# A nanobody against ribosomal protein bL9

The surface this nanobody covers on bL9, a protein of the bacterial large ribosomal subunit, is mostly loop, bordered by strand and a little helix.

Target sequence: MKVILQEPVDRLGNVGDLVSVANGYARNYLIPTGLAIEANEGNVKYQKHHQRVLEKKRLRLQAKGEELKARIESISLDFERKVGEKGKLFGSVTNKDIADALLEKGIEVDRRKIDVPEPIKAVGSYVAVVAIQPGIAAEITVQVAGDQESQALLAEQEAAESESVPVEEAVAEVEDESPAEAVDEQEL

Starting nanobody: QVQLVESGGGLVQAGGSLRLSCAASGSTISDSTNGWYRQAPGKQRELVATIISGDYTYYADSVKGRFTISRDNAKNTVYLQMNSLKPEDTAVYYCRHSDNDGDDNVQYWGQGTQVTVSS

Backbone model:
Amino acid sequence: MKVILQEPVDRLGNVGDLVSVANGYARNYLIPTGLAIEANEGNVKYQKHHQRVLEKKRLRLQAKGEELKARIESISLDFERKVGEKGKLFGSVTNKDIADALLEKGIEVDRRKIDVPEPIKAVGSYVAVVAIQPGIAAEITVQVAGDQESQALLAEQEAAESESVPVEEAVAEVEDESPAEAVDEQEL
Amino acid sequence: QVQLVESGGGLVQAGGSLRLSCAASGSTISDSTNGWYRQAPGKQRELVATIISGDYTYYADSVKGRFTISRDNAKNTVYLQMNSLKPEDTAVYYCRHSDNDGDDNVQYWGQGTQVTVSS
């Protein structure tokens, strides 16, 4: 007996396959449970239409996934954090932080579908990966900067480094016009 | 408490294959993020492959099509099948495990296994 599968059936086939099976197996199991329909002229025409509908739906879902990928990949997430020496964070930017930032932009993603390949523990630019669906993932840019207070402290430290040579040792003994160029050495 | 033990590294000729294993204890690998990273001498550690919750996988471009990450939840083990190996694949390979449900993104690393690909 020939049947058209309506669901994947282990060791038998996939949705839409025309397969030959024992009559008892078809009439007592596959057909009553909705796993298959009898392959007659009317059902073959119905199945061809149904396959086209499923394929169209699959293509539509794939297109929606690619659109979401493009939308996410156009976003740059900006984080401001308190930072210490050389721009190191006192914590990190985690997948939870990224999920929350995406939600603020109207994109809801389970944080377990977000991976941060390189731990974000310093200021800089990073990439996170967002799993959208099988075969479709987005890479999102994550920018991390120091907050206003930390930026001021870093600028002050950089200015201090450029003025590291003690001019007082040269100036205090002689009041002539010594070169004002300082060596970048500051004793802390 | 959580331990990751890599195995399966070694010396292989270019074009050959190896299968790395990462056996986890003290934590369950199902519904977590697990991955492989590598570090060549004098270089930074780089991503090789990751498997995310729901068995979604992603790879570095340099290994895509040659390497396959998988996991066996019953054995609590993550695998990296490495095919068509090249000398530039020579590195110490590290297993990574992360519980992405936590707020602090706690991560665990193995001790590493050496892979050497001769020309």

Numbering runs sequentially along each chain, not by an antibody scheme. The target loop presents basic R111, R112 and K113, followed by acidic D115, then V116 and P117. Beside it lie the target's V129, A131, Q133 and P134.

All structures and outcomes here are computed, with no binding measurements behind them. Each mutant makes one change to the incumbent, the best nanobody so far, and is compared with it.

## 1. R96->S

The binder's R96, in CDR3, forms a salt bridge with target D115. Replacing it with serine is predicted to be strongly deleterious. The model cannot place this mutant reliably, probably because a short, neutral side chain supplies neither the reach nor the charge of arginine.

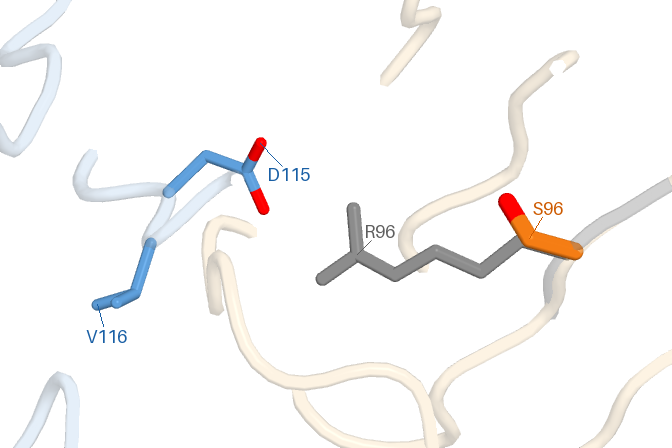
R96->S is overlaid on the earlier pose near target D115 and V116, with the old side chain gray, the new one orange and target residues blue. Throughout, dashed lines are the polar contacts of just the one model drawn; the text counts only contacts that most of the models share.

## 2. R96->A

Alanine now replaces the arginine that pairs with target D115. The mutant ranks far worse, and its placement is again uncertain. A methyl group offers the carboxylate no partner, which suggests that this charge pair helps position the nanobody.

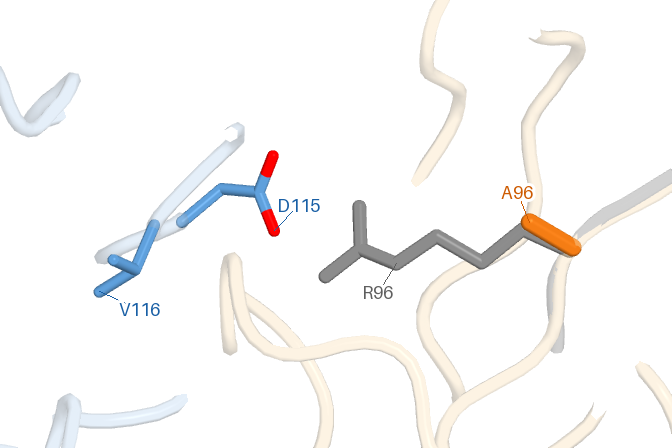
R96->A is overlaid on the earlier pose near target D115 and V116.

## 3. D103->Q

In CDR3, D103 makes a salt bridge with target R111. Glutamine here is predicted to be neutral, so the incumbent stays. Q103 only grazes target T94, and binder N100 loses its backbone hydrogen bond to target N95. Apparently this salt bridge is dispensable.

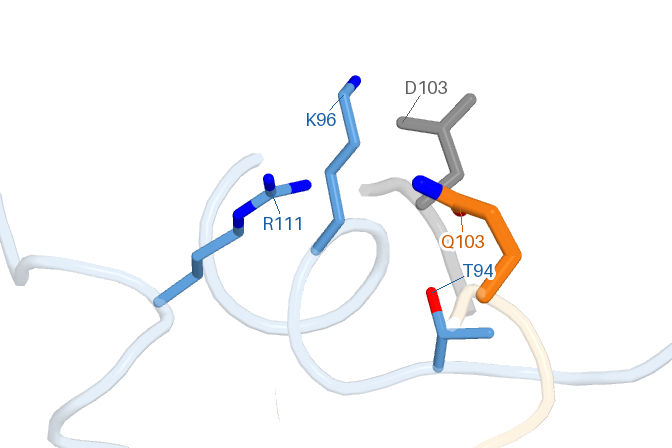
D103->Q is shown with target T94, K96 and R111.

## 4. S53->F

S53, in CDR2, hydrogen bonds through its backbone to target K113. With phenylalanine there, the nanobody ranks better and becomes the incumbent.

F53 rests against target R112, plausibly because an aromatic face suits arginine's flat, positively charged group. Elsewhere, binder R96 gains a hydrogen bond to the backbone of target V116, and binder N105 gains one to target N95.

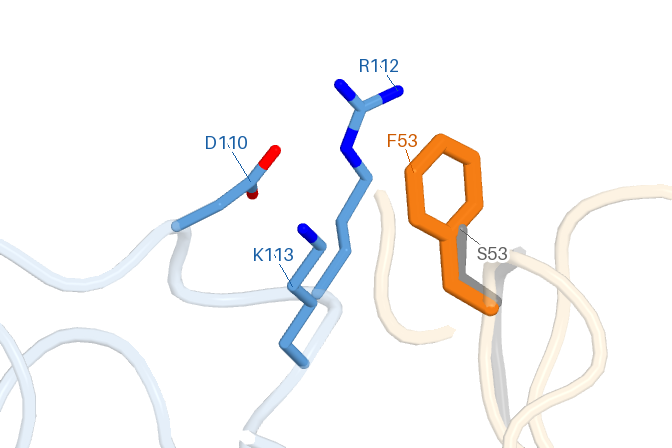
S53->F is shown on the new pose with target D110, R112 and K113.

## 5. R96->Y

R96, now holding both target D115 and the V116 backbone, becomes tyrosine. This change is predicted to be harmful.

Y96 hydrogen bonds to target D115 and lies against it and P117, while binder N105 loses its bond to target N95. The hydroxyl seems to be only a partial substitute for a positive charge.

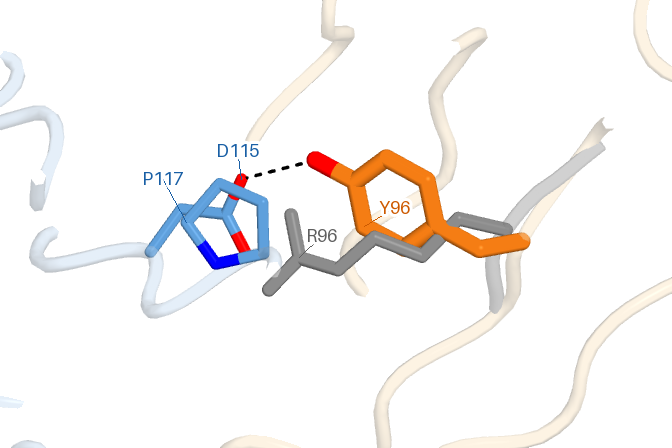
R96->Y is shown on the new pose with target D115 and P117.

## 6. R96->I

Isoleucine takes the place of the arginine bonded to target D115 and V116. By the model, this mutant is much less likely to bind, and no dependable arrangement emerges. A branched hydrocarbon presumably leaves both the carboxylate and the backbone unsatisfied.

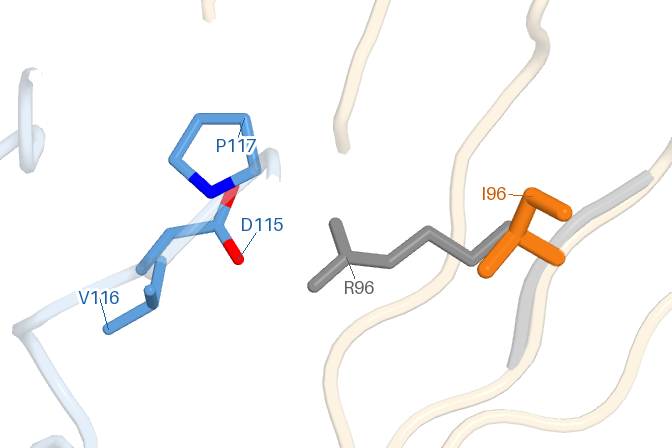
R96->I is overlaid on the earlier pose near target D115, V116 and P117.

## 7. F53->K

The binder's F53, which lies against target R112, becomes lysine. The mutant ranks worse.

K53 makes a salt bridge with target D110 but also brings its positive charge close to R112. That repulsion and the missing ring may outweigh the new pair. The hydrogen bonds gained in mutant 4 also disappear.

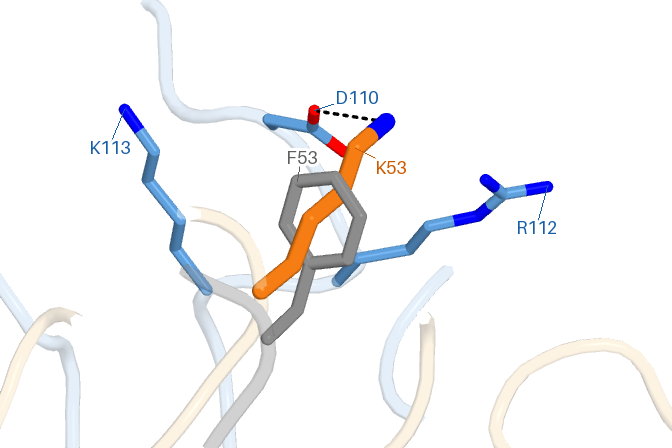
F53->K is shown with target D110, R112 and K113.

## 8. R96->M

Methionine replaces R96, the partner of target D115 and the V116 backbone. The change is predicted to be severely deleterious, and the model settles on no convincing pose. Methionine is long and flexible like arginine, so reach without a polar tip appears insufficient.

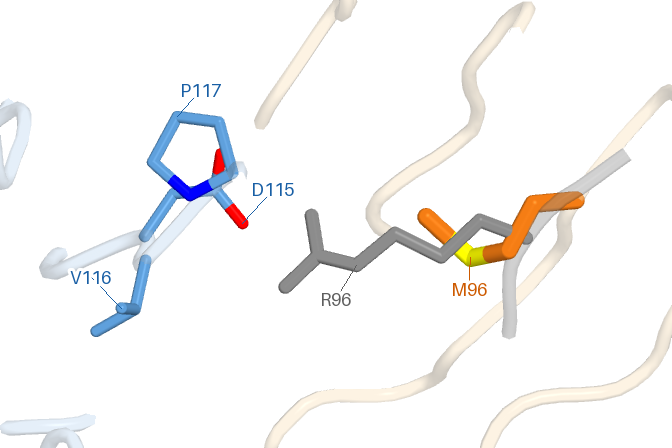
R96->M is shown with target D115, V116 and P117.

## 9. F53->W

The ring resting on target R112 grows from phenylalanine to tryptophan. This is predicted to be harmless but no improvement, and F53 stays.

W53 touches both R112 and K113 of the target, while binder D103 loses its salt bridge to target R111. Either aromatic side chain seems to serve.

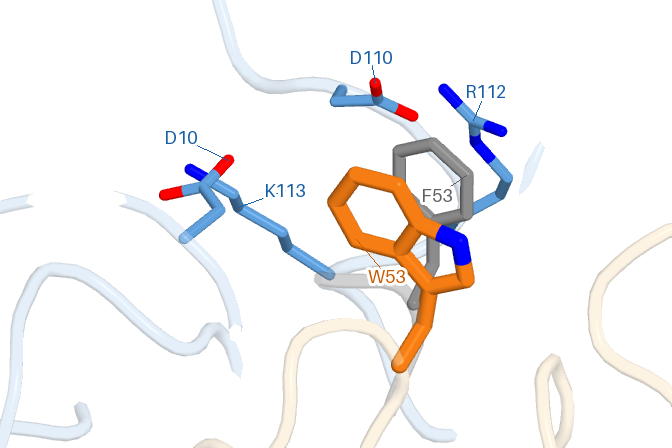
F53->W is shown with target D10, D110, R112 and K113.

## 10. Y56->L

Y56, in CDR2, lies across target K113, A131, Q133 and P134. The leucine mutant ranks about level with the incumbent and is not kept. L56 touches the same residues, suggesting that this patch does not require an aromatic ring.

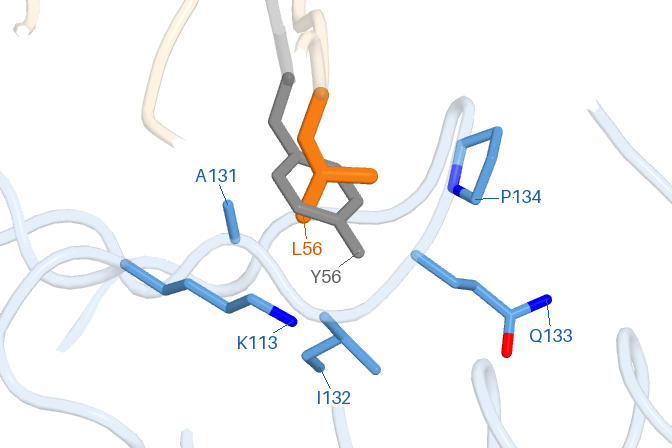
Y56->L is shown with target K113, A131, I132, Q133 and P134.

## 11. F53->L

Leucine replaces the phenylalanine against target R112. By the model, binding becomes less likely.

L53 still meets R112, and binder I52 gains contact with target A131, but binder N105 lets go of target N95. Since tryptophan is tolerated and leucine is not, aromatic character probably matters more than hydrophobicity alone.

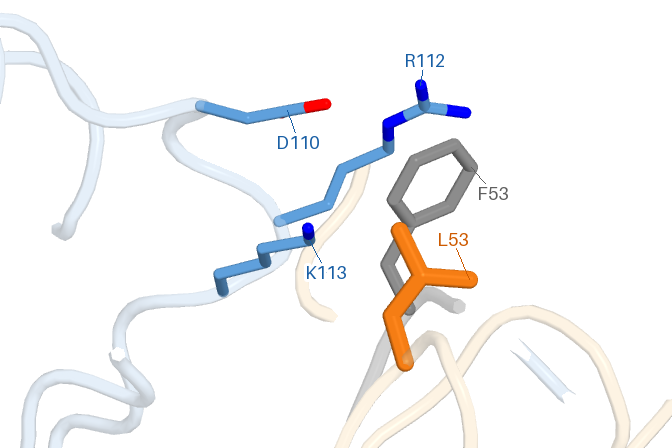
F53->L is shown with target D110, R112 and K113.

## 12. Y56->H

Y56, covering target K113, A131, Q133 and P134, becomes histidine. The prediction is neutral, leaving the incumbent in place.

H56 keeps all but the K113 contact and hydrogen bonds to target D10, while binder R96 loses its bond to the target V116 backbone. These gains and losses may roughly cancel.

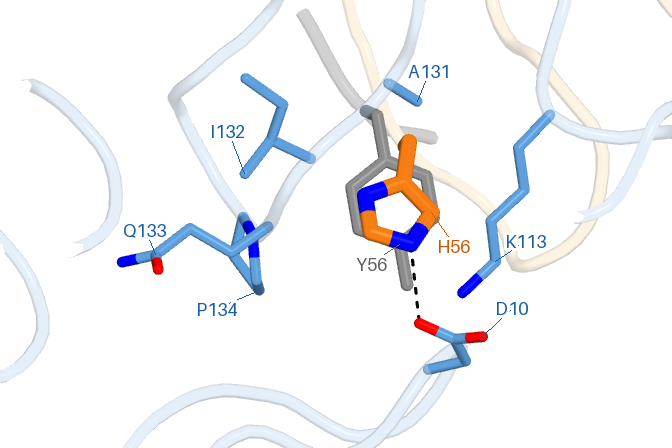
Y56->H is shown with target D10, K113, A131, I132, Q133 and P134.

## 13. F53->G

Glycine removes the binder side chain that covers target R112. This mutant ranks worse.

G53 hardly reaches R112, and new contacts from binder I52 to target V129 and A131 do not appear to compensate. The result again points to the value of the ring.

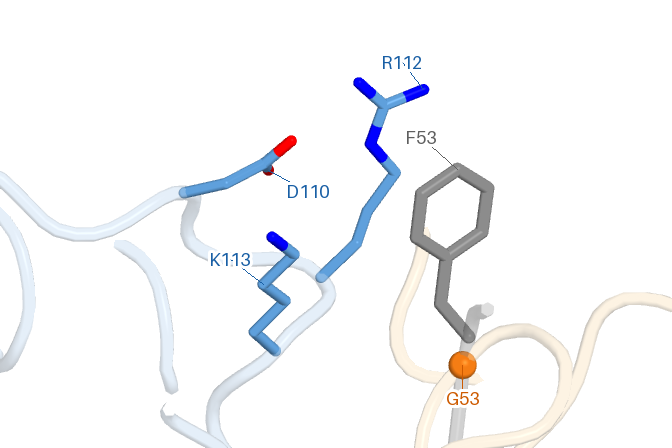
F53->G is shown with target D110, R112 and K113.

## 14. R96->H

Histidine stands in for R96, which bonds to target D115 and the V116 backbone. The change is predicted to be very harmful.

H96 merely brushes target P117. Binder N105 loses its contacts with target T94 and N95, and binder Q107 loses its hydrogen bond to target V116. Shorter and mostly uncharged, histidine seems unable to hold CDR3 in place.

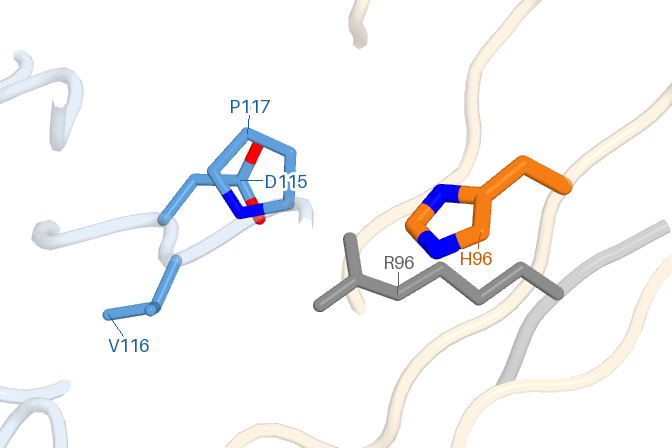
R96->H is shown with target D115, V116 and P117.

## 15. Q107->Y

Q107, in CDR3, hydrogen bonds to the backbone of target V116 and touches P119. Tyrosine is predicted to be beneficial, and this mutant becomes the incumbent, with F53 retained.

Y107 keeps both interactions and also packs against V116, so it plausibly adds nonpolar contact without sacrificing the hydrogen bond. Binder T50 gains a hydrogen bond to target D115, and binder R96 gains one to the target P117 backbone, although binder N105 releases target N95.

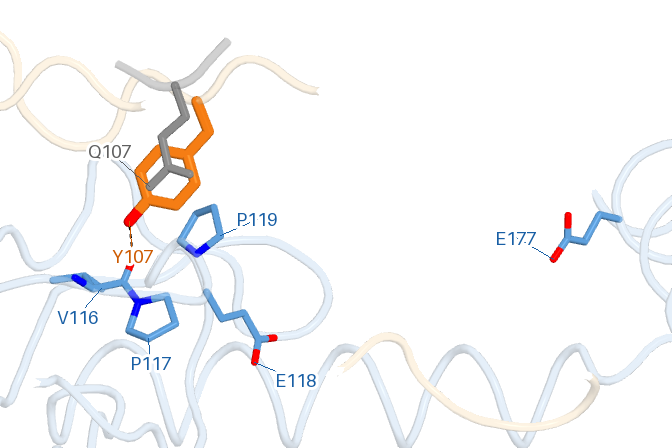
Q107->Y is shown with target V116, P117, E118, P119 and E177.

## 16. R96->N

R96 now engages target D115 and the backbone of V116 and P117. Changing it to asparagine gives a mutant that ranks worse.

N96 makes no consistent contact with the target, probably because it is too short. The loss is milder than for most replacements here, but the incumbent has also changed, so asparagine cannot be credited for that.

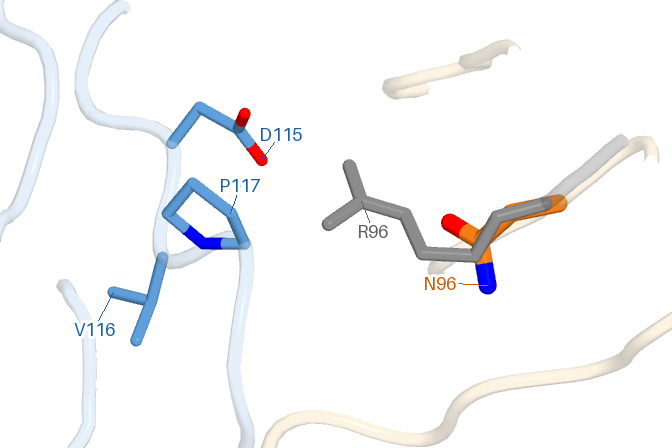
R96->N is shown with target D115, V116 and P117.

## 17. Y56->T

In the incumbent, Y56 hydrogen bonds to target D10 and also touches K113, A131, Q133 and P134. Threonine is predicted to be helpful, and the change is kept.

T56 touches target A131 and hydrogen bonds to the Q133 backbone. Binder R96 gains packing with target P117, while binder Y107 loses its packing with target V116. Leucine and histidine make no such bond to Q133, so one well-placed hydroxyl may be worth more here than broad coverage.

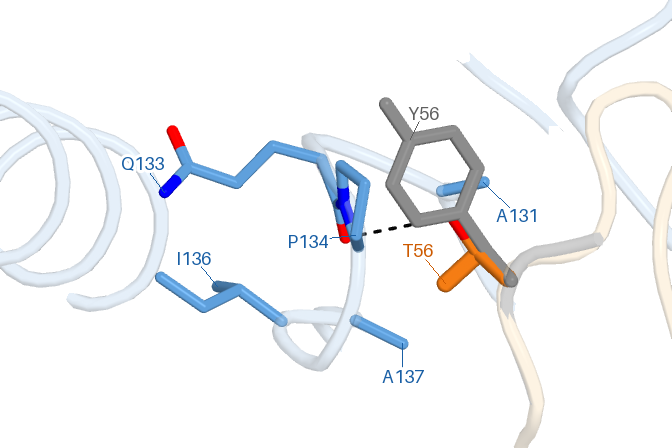
Y56->T is shown on the new pose with target A131, Q133, P134, I136 and A137.

## What the target asks of a binder

The best design overall combines S53->F, Q107->Y and Y56->T. It ranks far better than the starting nanobody, and its interface is predicted with confidence.

Final nanobody: QVQLVESGGGLVQAGGSLRLSCAASGSTISDSTNGWYRQAPGKQRELVATIIFGDTTYYADSVKGRFTISRDNAKNTVYLQMNSLKPEDTAVYYCRHSDNDGDDNVYYWGQGTQVTVSS

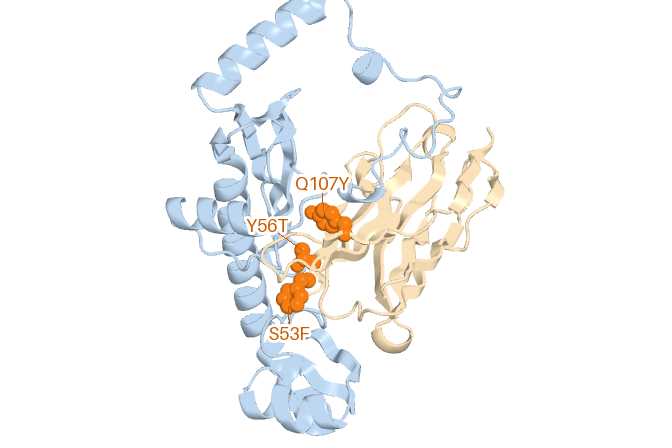
The whole final complex has the target in pale blue, the binder in pale orange and the changed side chains as orange spheres.

Above all, the predictions favor arginine at binder position 96, pairing with target D115 and hydrogen bonding to the V116 and P117 backbone. They favor an aromatic ring at binder position 53 against target R112, with phenylalanine and tryptophan about equal. At binder position 107 they favor tyrosine, bonding to the target V116 backbone and resting on P119. At binder position 56 they favor a small threonine that reaches the target Q133 backbone.

The salt bridge from binder D103 to target R111 appears optional. Binder Y37, I52 and Y58 also pack against the target, but their importance is untested. The changes to avoid, by the model, are short, hydrophobic or other uncharged replacements for binder R96, and lysine, leucine or a tiny residue facing target R112.